# Reading a Helical Minibinder Against a Sigma-70 Region 4 Domain, Mutation by Mutation

What makes a small helical protein a better partner for the RNA polymerase sigma-70 region 4 domain-containing protein from Bacillales? The sequence used here may be one domain of that protein.

Target sequence: MNAKEYLSQAFSLDQLINCKLEQVAVLRNHALKVTSVIQSDPVQGSKQRSPMENTLVKLMNLEQEIDADIDRLVALKQELKEFVAEIENPSHKLVLELRYLGGSTWEEVAALMGYDLRWIYRLHSKALKEANQLLERK

The starting design is a 66-residue minibinder.

Starting sequence: NLKKIAERLYTKTENELIDAYAEAKKEVKSEEEKIKIRKELKKSIIKLREKFMAILDKLEKEEKKQ

Predicted complex (target, then binder):
């Protein structure tokens, strides 16, 4: 895995967590609708799980997945922060911190560091070369 | 655009929470307290993301009205 792929790992997990949180919201709204139906026409004497029980099981499983995924995300972000901290060149470290840990756009990175975009793109390329060398030595 | 700015602010705030958790963890020795701090961090991250998704939904609806 190259340095760009390594530094970008949190993005996919971040989007997965958000997708699952959206699914939780849908399931919670569905649970409210099922509760209203049960109050109006209760299921009597069923041996199988009711629609409410099925919804609650799905919700519980999804919440457990989100809990685990957040643990993974927190650990990953701390690992990436420690990796970037090992970068020796201060300008390389700063551009990687701003972009991959801080989420800044390239325009914001350029403004904060006082360079034009062309310079920042060259600096980023050099920073990735140093990061690749660091990954190979680990 | 406003969605990208909001994403940056959300990311910064979440990273600040993670950093605060790491610092608080250094000040406690008990595994029970560390587990409690971790649970509070995860609870805060979920609340933050839910609020952020609500903000993004509002911004998308306002764009469609224009």
């Amino acid at each position: 895995m190259n340095a760009k792929e390594y530094l970008s790992q949190a993005f996919s997990l971040d989007q997965l967590i958000n997708c699952k949180l959206e699914q939780v919201a849908v399931l919670r709204n569905h649970a409210l609708k099922v509760t209203s139906v049960i109050q109006s026409d209760p299921v009597q004497g069923s041996k199988q799980r009711s629609p409410m029980e099925n919804t609650l099981v799905k919700l519980m499983n999804l919440e457990q997945e989100i809990d685990a995924d957040i643990d993974r995300l927190v650990a990953l972000k701390q690992e990436l922060k420690e990796f970037v901290a090992e970068i020796e060149n201060p300008s390389h470290k700063l551009v990687l911190e701003l972009r991959y840990l801080g989420g800044s756009t390239w325009e914001e990175v350029a403004a904060l560091m006082g360079y034009d975009l062309r310079w920042i793109y060259r600096l980023h390329s050099k920073a990735l070369k140093e990061a690749n060398q660091l990954l190979e030595r680990k | 655009n406003l969605k990208k700015i909001a994403e940056r602010l959300y990311t910064k705030t979440e990273n600040e929470l993670i950093d605060a958790y790491a610092e608080a963890k250094k000040e406690v020795k008990s595994e029970e307290e560390k587990i409690k701090i971790r649970k509070e961090l995860k609870k805060s991250i979920i609340k933050l993301r839910e609020k952020f998704m609500a903000i993004l939904d509002k911004l998308e609806k306002e764009e469609k009205k224009q």

How does it sit? Two binder helices lie against the target. On helix 1, Arg8 forms a salt bridge with the target's Glu108, Glu14 with Lys77 and Asp19 with Lys81, while Ile18 packs on Val74 and Gln78. On helix 2, Arg38 and Lys42 face the target's acidic Asp67 and Asp71, Ile45 and Ile46 cover Ile70, and Arg49 reaches Asp14.

Structures and effects on binding alike are computed, not measured. Each step is compared with the baseline, the best design so far, which at first is the starting design.

## Step 1: Glu7Phe/Lys42His

What happens when helix 1 gains an aromatic ring at position 7 and helix 2 swaps a lysine for histidine at 42?

Result: The pair is predicted to be advantageous and becomes the baseline. Glu7 has no steady target contact, whereas Phe7 packs on the target's Gly103. Lys42 makes salt bridges with Asp67 and Asp71; His42 hydrogen-bonds to both and still packs on Asp67 and Ile70. The added nonpolar contact may help, but the two effects are not separated.

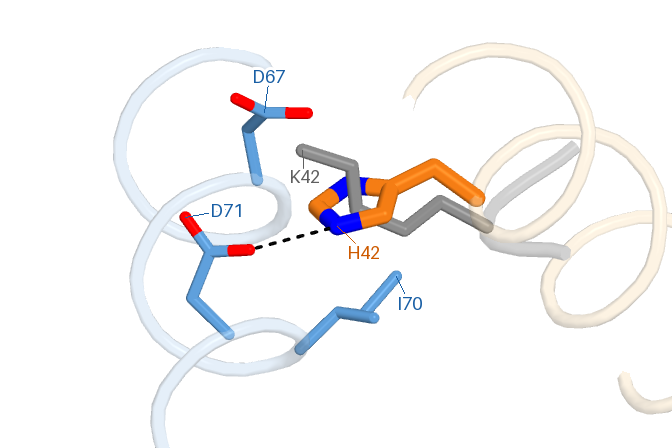
Lys42His, with the old side chain in gray, the new one in orange and the target's Asp67, Ile70 and Asp71 in blue. Here and below, any dashes link polar atoms that lie close in one sampled model; some don't hold up in repeat predictions, and the text doesn't count them.

## Step 2: Asp19Asn/Arg38Asn

Do two charged positions, one on each helix, still work as neutral asparagines?

Result: Predicted binding is far weaker, so the baseline stays. Asp19 loses its salt bridge with the target's Lys81, and Arg38 loses those with Asp67 and Asp71; each asparagine keeps only a hydrogen bond, to Lys81 and Asp71 respectively. The binder also shifts, and Lys4, Phe7 and Thr11 lose their contacts. Lost charge pairing is a likely reason, though the shares are unknown.

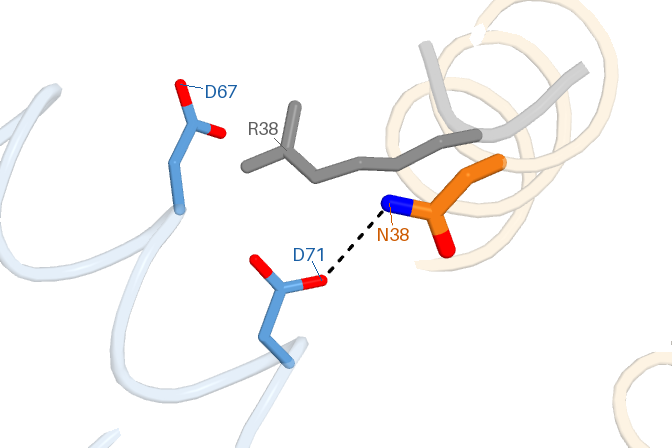
Arg38Asn beside the target's Asp67 and Asp71.

## Step 3: Ile18Thr/Met53Leu

How does the interface respond to a smaller, more polar residue at 18 on helix 1, together with leucine for methionine at 53 on helix 2?

Result: The pair is predicted to be damaging, and the baseline is kept. Ile18 packs on the target's Val74, Lys77 and Gln78, but Thr18 only grazes Val74. Leu53 keeps Asn18 and Glu22 while losing Leu21. Reduced nonpolar contact probably contributes, but this pair alone cannot say which mutation matters more.

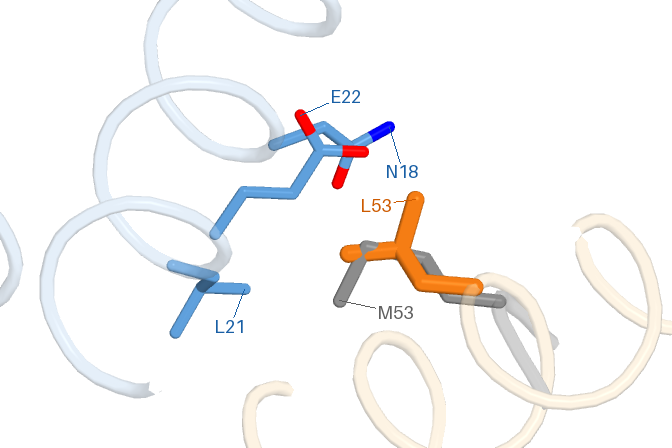
Met53Leu near the target's Asn18, Leu21 and Glu22.

## Step 4: His42Asp

Can position 42 on helix 2 carry a negative charge?

Result: This mutation is predicted to be severely damaging, so the baseline is unchanged. His42 hydrogen-bonds to the target's Asp67 and Asp71 and packs on Asp67 and Ile70. With Asp42, the model settles on no reliable placement, leaving no new contacts to interpret. Repulsion between the new aspartate and the two target aspartates is a plausible cause.

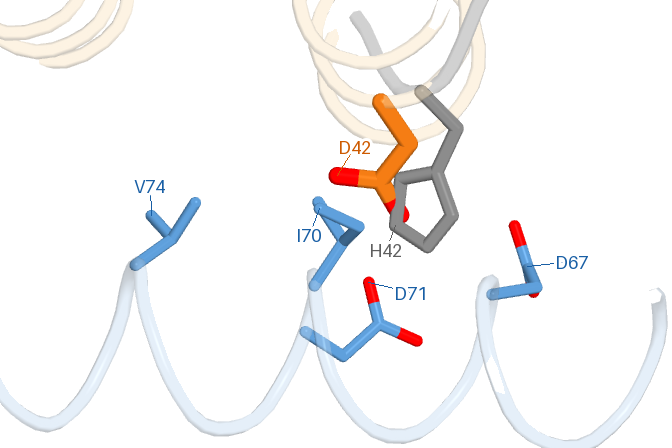
His42Asp with the target's Asp67, Ile70, Asp71 and Val74.

## Step 5: Thr13Ile

Does a larger, nonpolar side chain at position 13 of helix 1 change anything?

Result: Thr13Ile is predicted to be tolerated, with binding about the same, and the baseline is not replaced. Neither threonine nor isoleucine makes a steady target contact, which fits a position that contributes little directly to the interface.

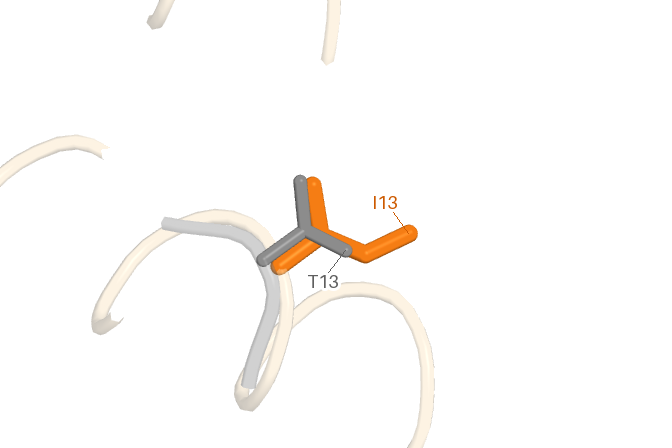
Thr13Ile, where no target residue is close enough to be drawn.

## Step 6: Arg8Lys/Lys64Ala

What if one basic residue replaces another at 8 on helix 1, while a lysine at 64 on helix 2 is trimmed to alanine?

Result: The predicted effect is close to neutral, and the baseline stays. Arg8 has a salt bridge with the target's Glu108; Lys8 keeps packing there, without the modelled salt bridge. Position 64 has no steady contact before or after. Lysine's retained positive charge may help explain the tolerance at 8.

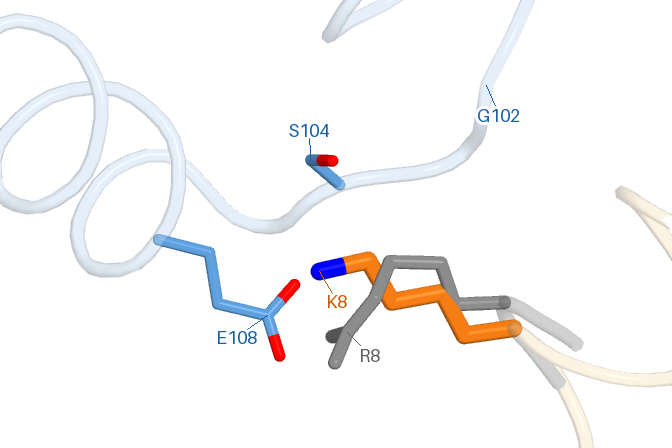
Arg8Lys near the target's Gly102, Ser104 and Glu108.

## Step 7: Arg8Leu/Arg49Val

Can nonpolar side chains stand in for two arginines, one on each helix?

Result: Predicted binding is weaker, and the baseline holds. Leu8 packs on the target's Ser104 and Glu108 but cannot keep the salt bridge with Glu108. Arg49 has a salt bridge with Asp14, a hydrogen bond to Asn18 and packing on Ile17 and Leu21; Val49 retains only packing, on Asn18 and Leu21. The loss of two positive charges facing acidic residues is a reasonable explanation, with the shares unresolved.

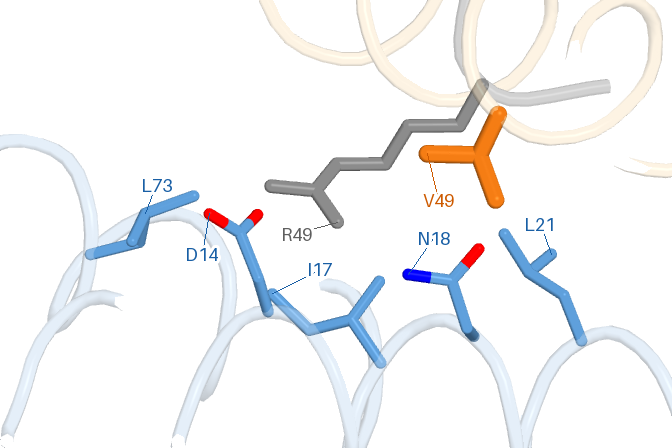
Arg49Val around the target's Asp14, Ile17, Asn18, Leu21 and Leu73.

## Step 8: Phe7Met/Phe52Tyr

Is the ring at position 7 of helix 1 needed, and does a hydroxyl matter at 52 on helix 2?

Result: Together these mutations are predicted to be tolerated, giving no reason to replace the baseline. Phe7 packs on the target's Gly103, while Met7 touches it only lightly. Residue 52 grazes Asn18 in either form. Methionine is also nonpolar, which may be enough at this spot.

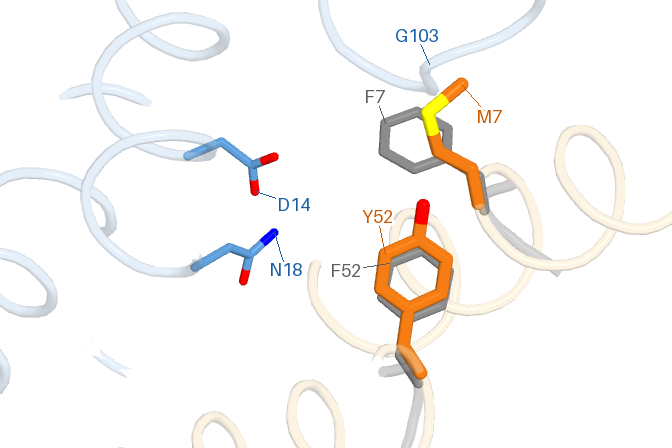
Phe7Met and Phe52Tyr with the target's Asp14, Asn18 and Gly103.

## Step 9: Phe7Trp/Glu14Asp

What do a bigger ring at 7 and a shorter acid at 14, both on helix 1, do together?

Result: The combination is predicted to be highly damaging; the baseline remains. Trp7 packs on the target's Phe11 as well as Gly103, yet Asp14 loses the salt bridge Glu14 makes with Lys77 and still sits near the target's own Asp14. Contacts from Lys4, Ile18 and Leu41 also weaken. The shorter acid may reach Lys77 less well, but the pair hides each mutation's share.

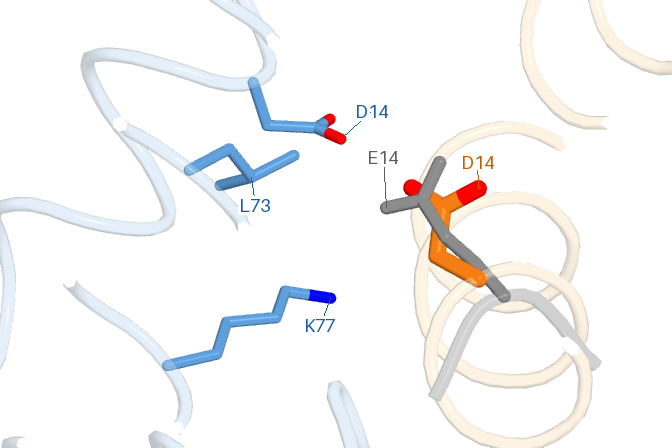
Glu14Asp near the target's Asp14, Leu73 and Lys77.

## Step 10: Glu14Asp/Ile18Val

Does the same shorter acid fare differently beside a slightly smaller nonpolar residue at 18?

Result: Predicted binding is much weaker, and the baseline is retained. Here Asp14 keeps its salt bridge with the target's Lys77, so loss of that bridge cannot be the explanation. Val18 packs only on Val74, where Ile18 also covers Lys77 and Gln78. The binder shifts, and Arg49 loses a hydrogen bond to the backbone of the target's Asp14. Valine's smaller size may matter, but neither mutation is isolated.

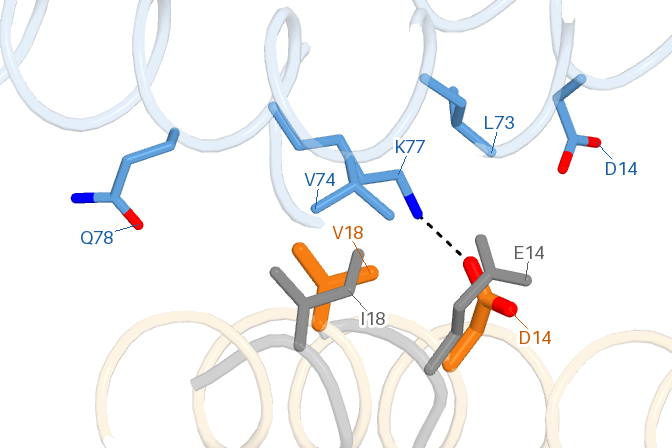
Ile18Val and Glu14Asp with the target's Asp14, Leu73, Val74, Lys77 and Gln78.

## Step 11: Ile46Thr/Glu50Asp

How do a polar residue at 46 and a shorter acid at 50 suit helix 2?

Result: This pair is predicted to be strongly damaging, so the baseline carries on. Ile46 packs on the target's Leu21 and Ile70, whereas Glu50 makes only slight contact with Arg28. The variant has no dependable modelled placement. Putting a more polar residue against nonpolar neighbors is a likely problem, though Glu50Asp cannot be excluded.

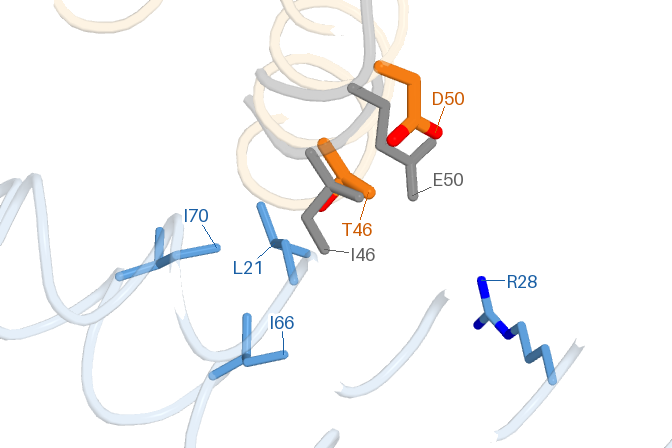
Ile46Thr and Glu50Asp, laid onto the earlier design's pose, with the target's Leu21, Arg28, Ile66 and Ile70.

## Step 12: Phe7Leu/Tyr10His

Can helix 1 do without both of its aromatic residues at 7 and 10?

Result: The answer is a predicted near-tie, and the baseline stays. Leu7 loses steady contact with the target's Gly103, and His10 loses Tyr10's hydrogen bond to Asp14. Ile46 gains packing on Ile66 while Ile18 loses Gln78. The contacts do not clearly show why these changes balance.

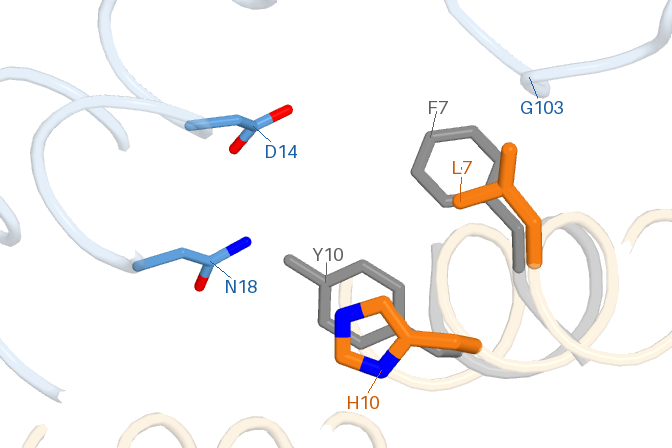
Phe7Leu and Tyr10His near the target's Asp14, Asn18 and Gly103.

## Step 13: Met53Leu

What does leucine at position 53 of helix 2 do by itself?

Result: Alone, it is predicted to be advantageous, and Leu53 enters the baseline. Both side chains pack on the target's Asn18, Leu21 and Glu22, and Tyr10 gains a hydrogen bond to Asn18. These contacts only partly explain the gain. Since the baseline is the same as in Step 3, the weaker result there points to Ile18Thr as the harmful partner.

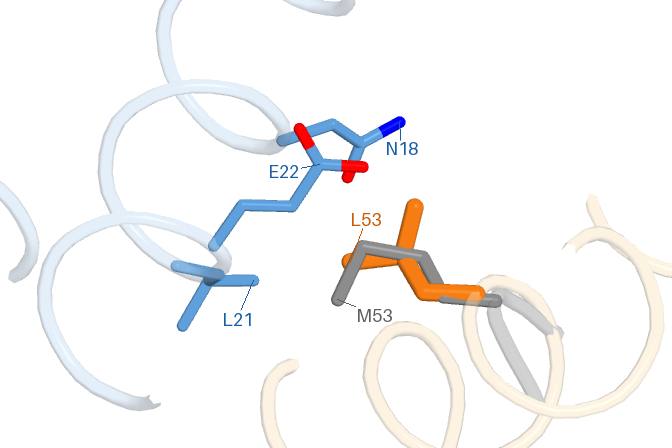
Met53Leu beside the target's Asn18, Leu21 and Glu22.

## Step 14: Lys4Asp/Thr11Ile

What follows from reversing the charge at 4 and adding a nonpolar side chain at 11, both on helix 1?

Result: Predicted binding is stronger, and both mutations join the baseline. Residue 4 packs on the target's Thr105 and residue 11 on Gly102, before and after. Elsewhere, Arg38 regains a salt bridge with Asp67 and His42 packs on Asp71. Isoleucine's nonpolar character may suit Gly102, but the pair leaves the credit undivided.

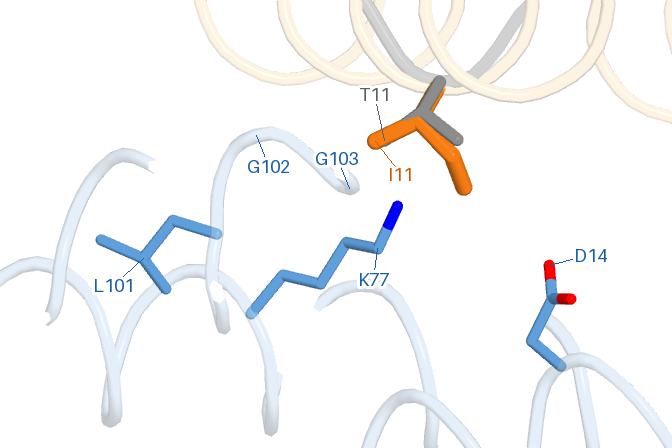
Thr11Ile with the target's Asp14, Lys77, Leu101, Gly102 and Gly103.

## Step 15: Arg38Tyr/Arg49Leu

Can helix 2 trade two arginines for an aromatic and a nonpolar residue?

Result: The trade is predicted to be severely damaging, leaving the baseline in place. Arg38 pairs with the target's Asp67 and Asp71, and Arg49 with Asp14. The variant yields no trustworthy pose, so replacement contacts cannot be read. Losing two positive charges opposite acidic residues is the probable reason, without a separate share for either.

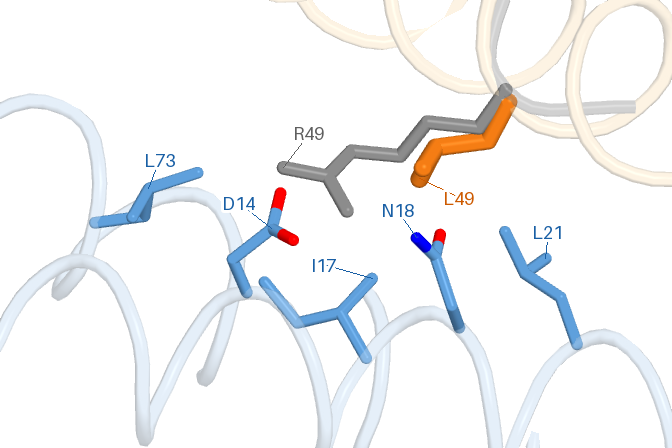
Arg49Leu, laid onto the earlier design's pose, with the target's Asp14, Ile17, Asn18, Leu21 and Leu73.

## Step 16: Asp4Asn/Ile11Leu

Do close relatives of the residues at 4 and 11 on helix 1 serve equally well?

Result: They are predicted to be damaging together, and the baseline is kept. Asn4 only brushes the target's Thr105 and Glu108, while Leu11 spreads slight contacts over Asp14, Lys77, Gly102 and Gly103 instead of packing on Gly102. Arg38 loses its salt bridge with Asp67. Looser packing may be responsible, but the two mutations remain entangled.

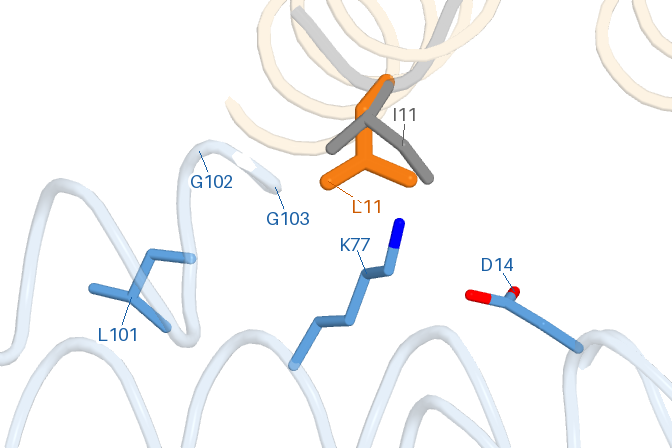
Ile11Leu around the target's Asp14, Lys77, Leu101, Gly102 and Gly103.

## Step 17: Arg49Ser

What if arginine 49 on helix 2 alone becomes a small, neutral serine?

Result: Predicted binding is far weaker, so the baseline does not move. Arg49 links to the target's Asp14 and Asn18 and packs on Ile17 and Leu21; with Ser49 no confident placement emerges. Serine lacks the charge and size for the original set of contacts, a likely cause here.

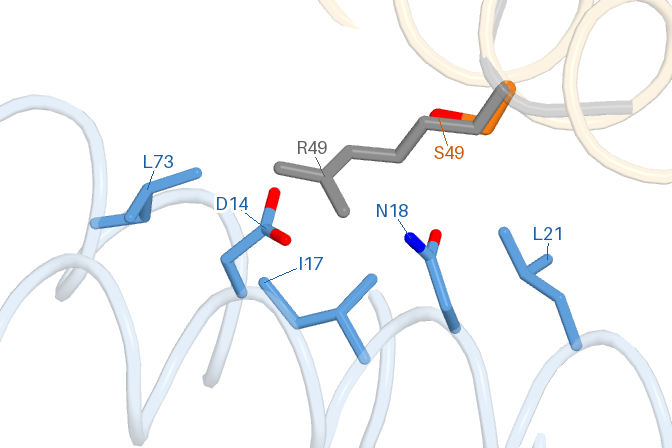
Arg49Ser, laid onto the earlier design's pose, with the target's Asp14, Ile17, Asn18, Leu21 and Leu73.

## Step 18: Arg8Lys/Arg49Ser

Does lysine at 8 on helix 1 alter the outcome of serine at 49 on helix 2?

Result: The pair is again predicted to be highly damaging, and the baseline survives. The binder moves, leaving neither Lys8 nor Ser49 with a steady target contact; Phe7, Tyr10 and Ile18 lose contacts too. Losing Arg49's charge and bulk probably accounts for much of this, as Arg49Ser alone is also severely damaging.

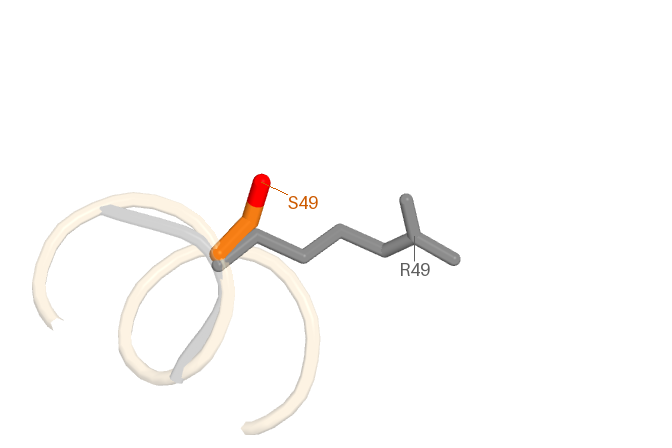
Arg49Ser, with the old binder laid onto the new pose and no target residue close enough to be drawn.

## Step 19: Asp19Asn

Is the negative charge at 19 on helix 1 important when changed alone?

Result: Removing it is predicted to be strongly damaging, so the baseline stands. Asp19 forms a salt bridge with the target's Lys81, but Asn19 merely grazes it. Arg38 also loses its salt bridge with Asp67. Loss of the negative charge opposite lysine is the simplest inference.

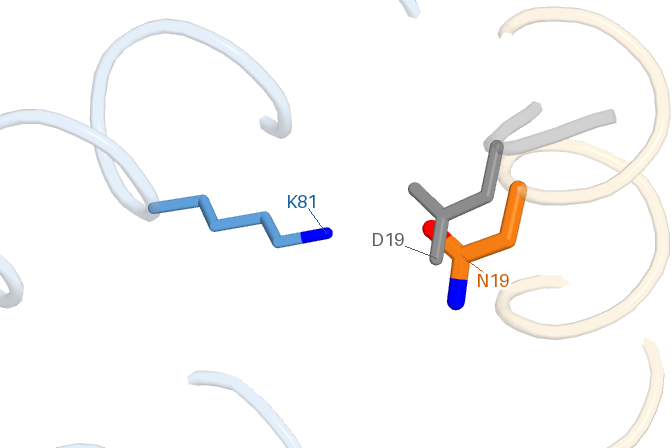
Asp19Asn beside the target's Lys81.

## The design that remains

The best design combines Lys4Asp, Glu7Phe, Thr11Ile, Lys42His and Met53Leu. Its predicted binding is far stronger than that of the starting design.

Final sequence: NLKDIAFRLYIKTENELIDAYAEAKKEVKSEEEKIKIRKELHKSIIKLREKFLAILDKLEKEEKKQ

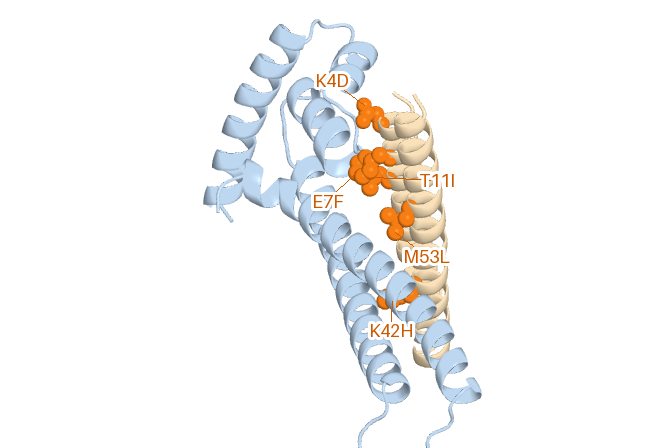
The whole final complex, with the target in pale blue, the binder in pale orange and the side chains that differ from the start as orange spheres.

## What does this target want from a binder?

The predictions favor charges that answer the target's own. Arg49 should stay: serine alone is severely damaging, and valine and leucine also fare poorly in pairs. Asp19 is similarly important opposite Lys81. Arg38 looks valuable near Asp67 and Asp71, although it is never tested alone. Position 42 accepts histidine but not aspartate, so added negative charge there is best avoided.

Nonpolar packing matters as well. Ile18 is favored over threonine, while valine is less certain because it came with Glu14Asp. Ile46 is probably best kept nonpolar, and leucine suits position 53. Asp4 and Ile11 work together, but their separate contributions are unknown. Glu14 is the safer choice, since both pairs containing Asp14 do badly.

Other places are more forgiving. Position 7 accepts phenylalanine, methionine or leucine in the combinations tried, whereas tryptophan remains unresolved. Lysine at 8 is tolerated when Arg49 is intact, and position 13 matters little. In short, the predictions favor keeping the charge pairs and the nonpolar core of the interface, and experimenting first where contacts are slight.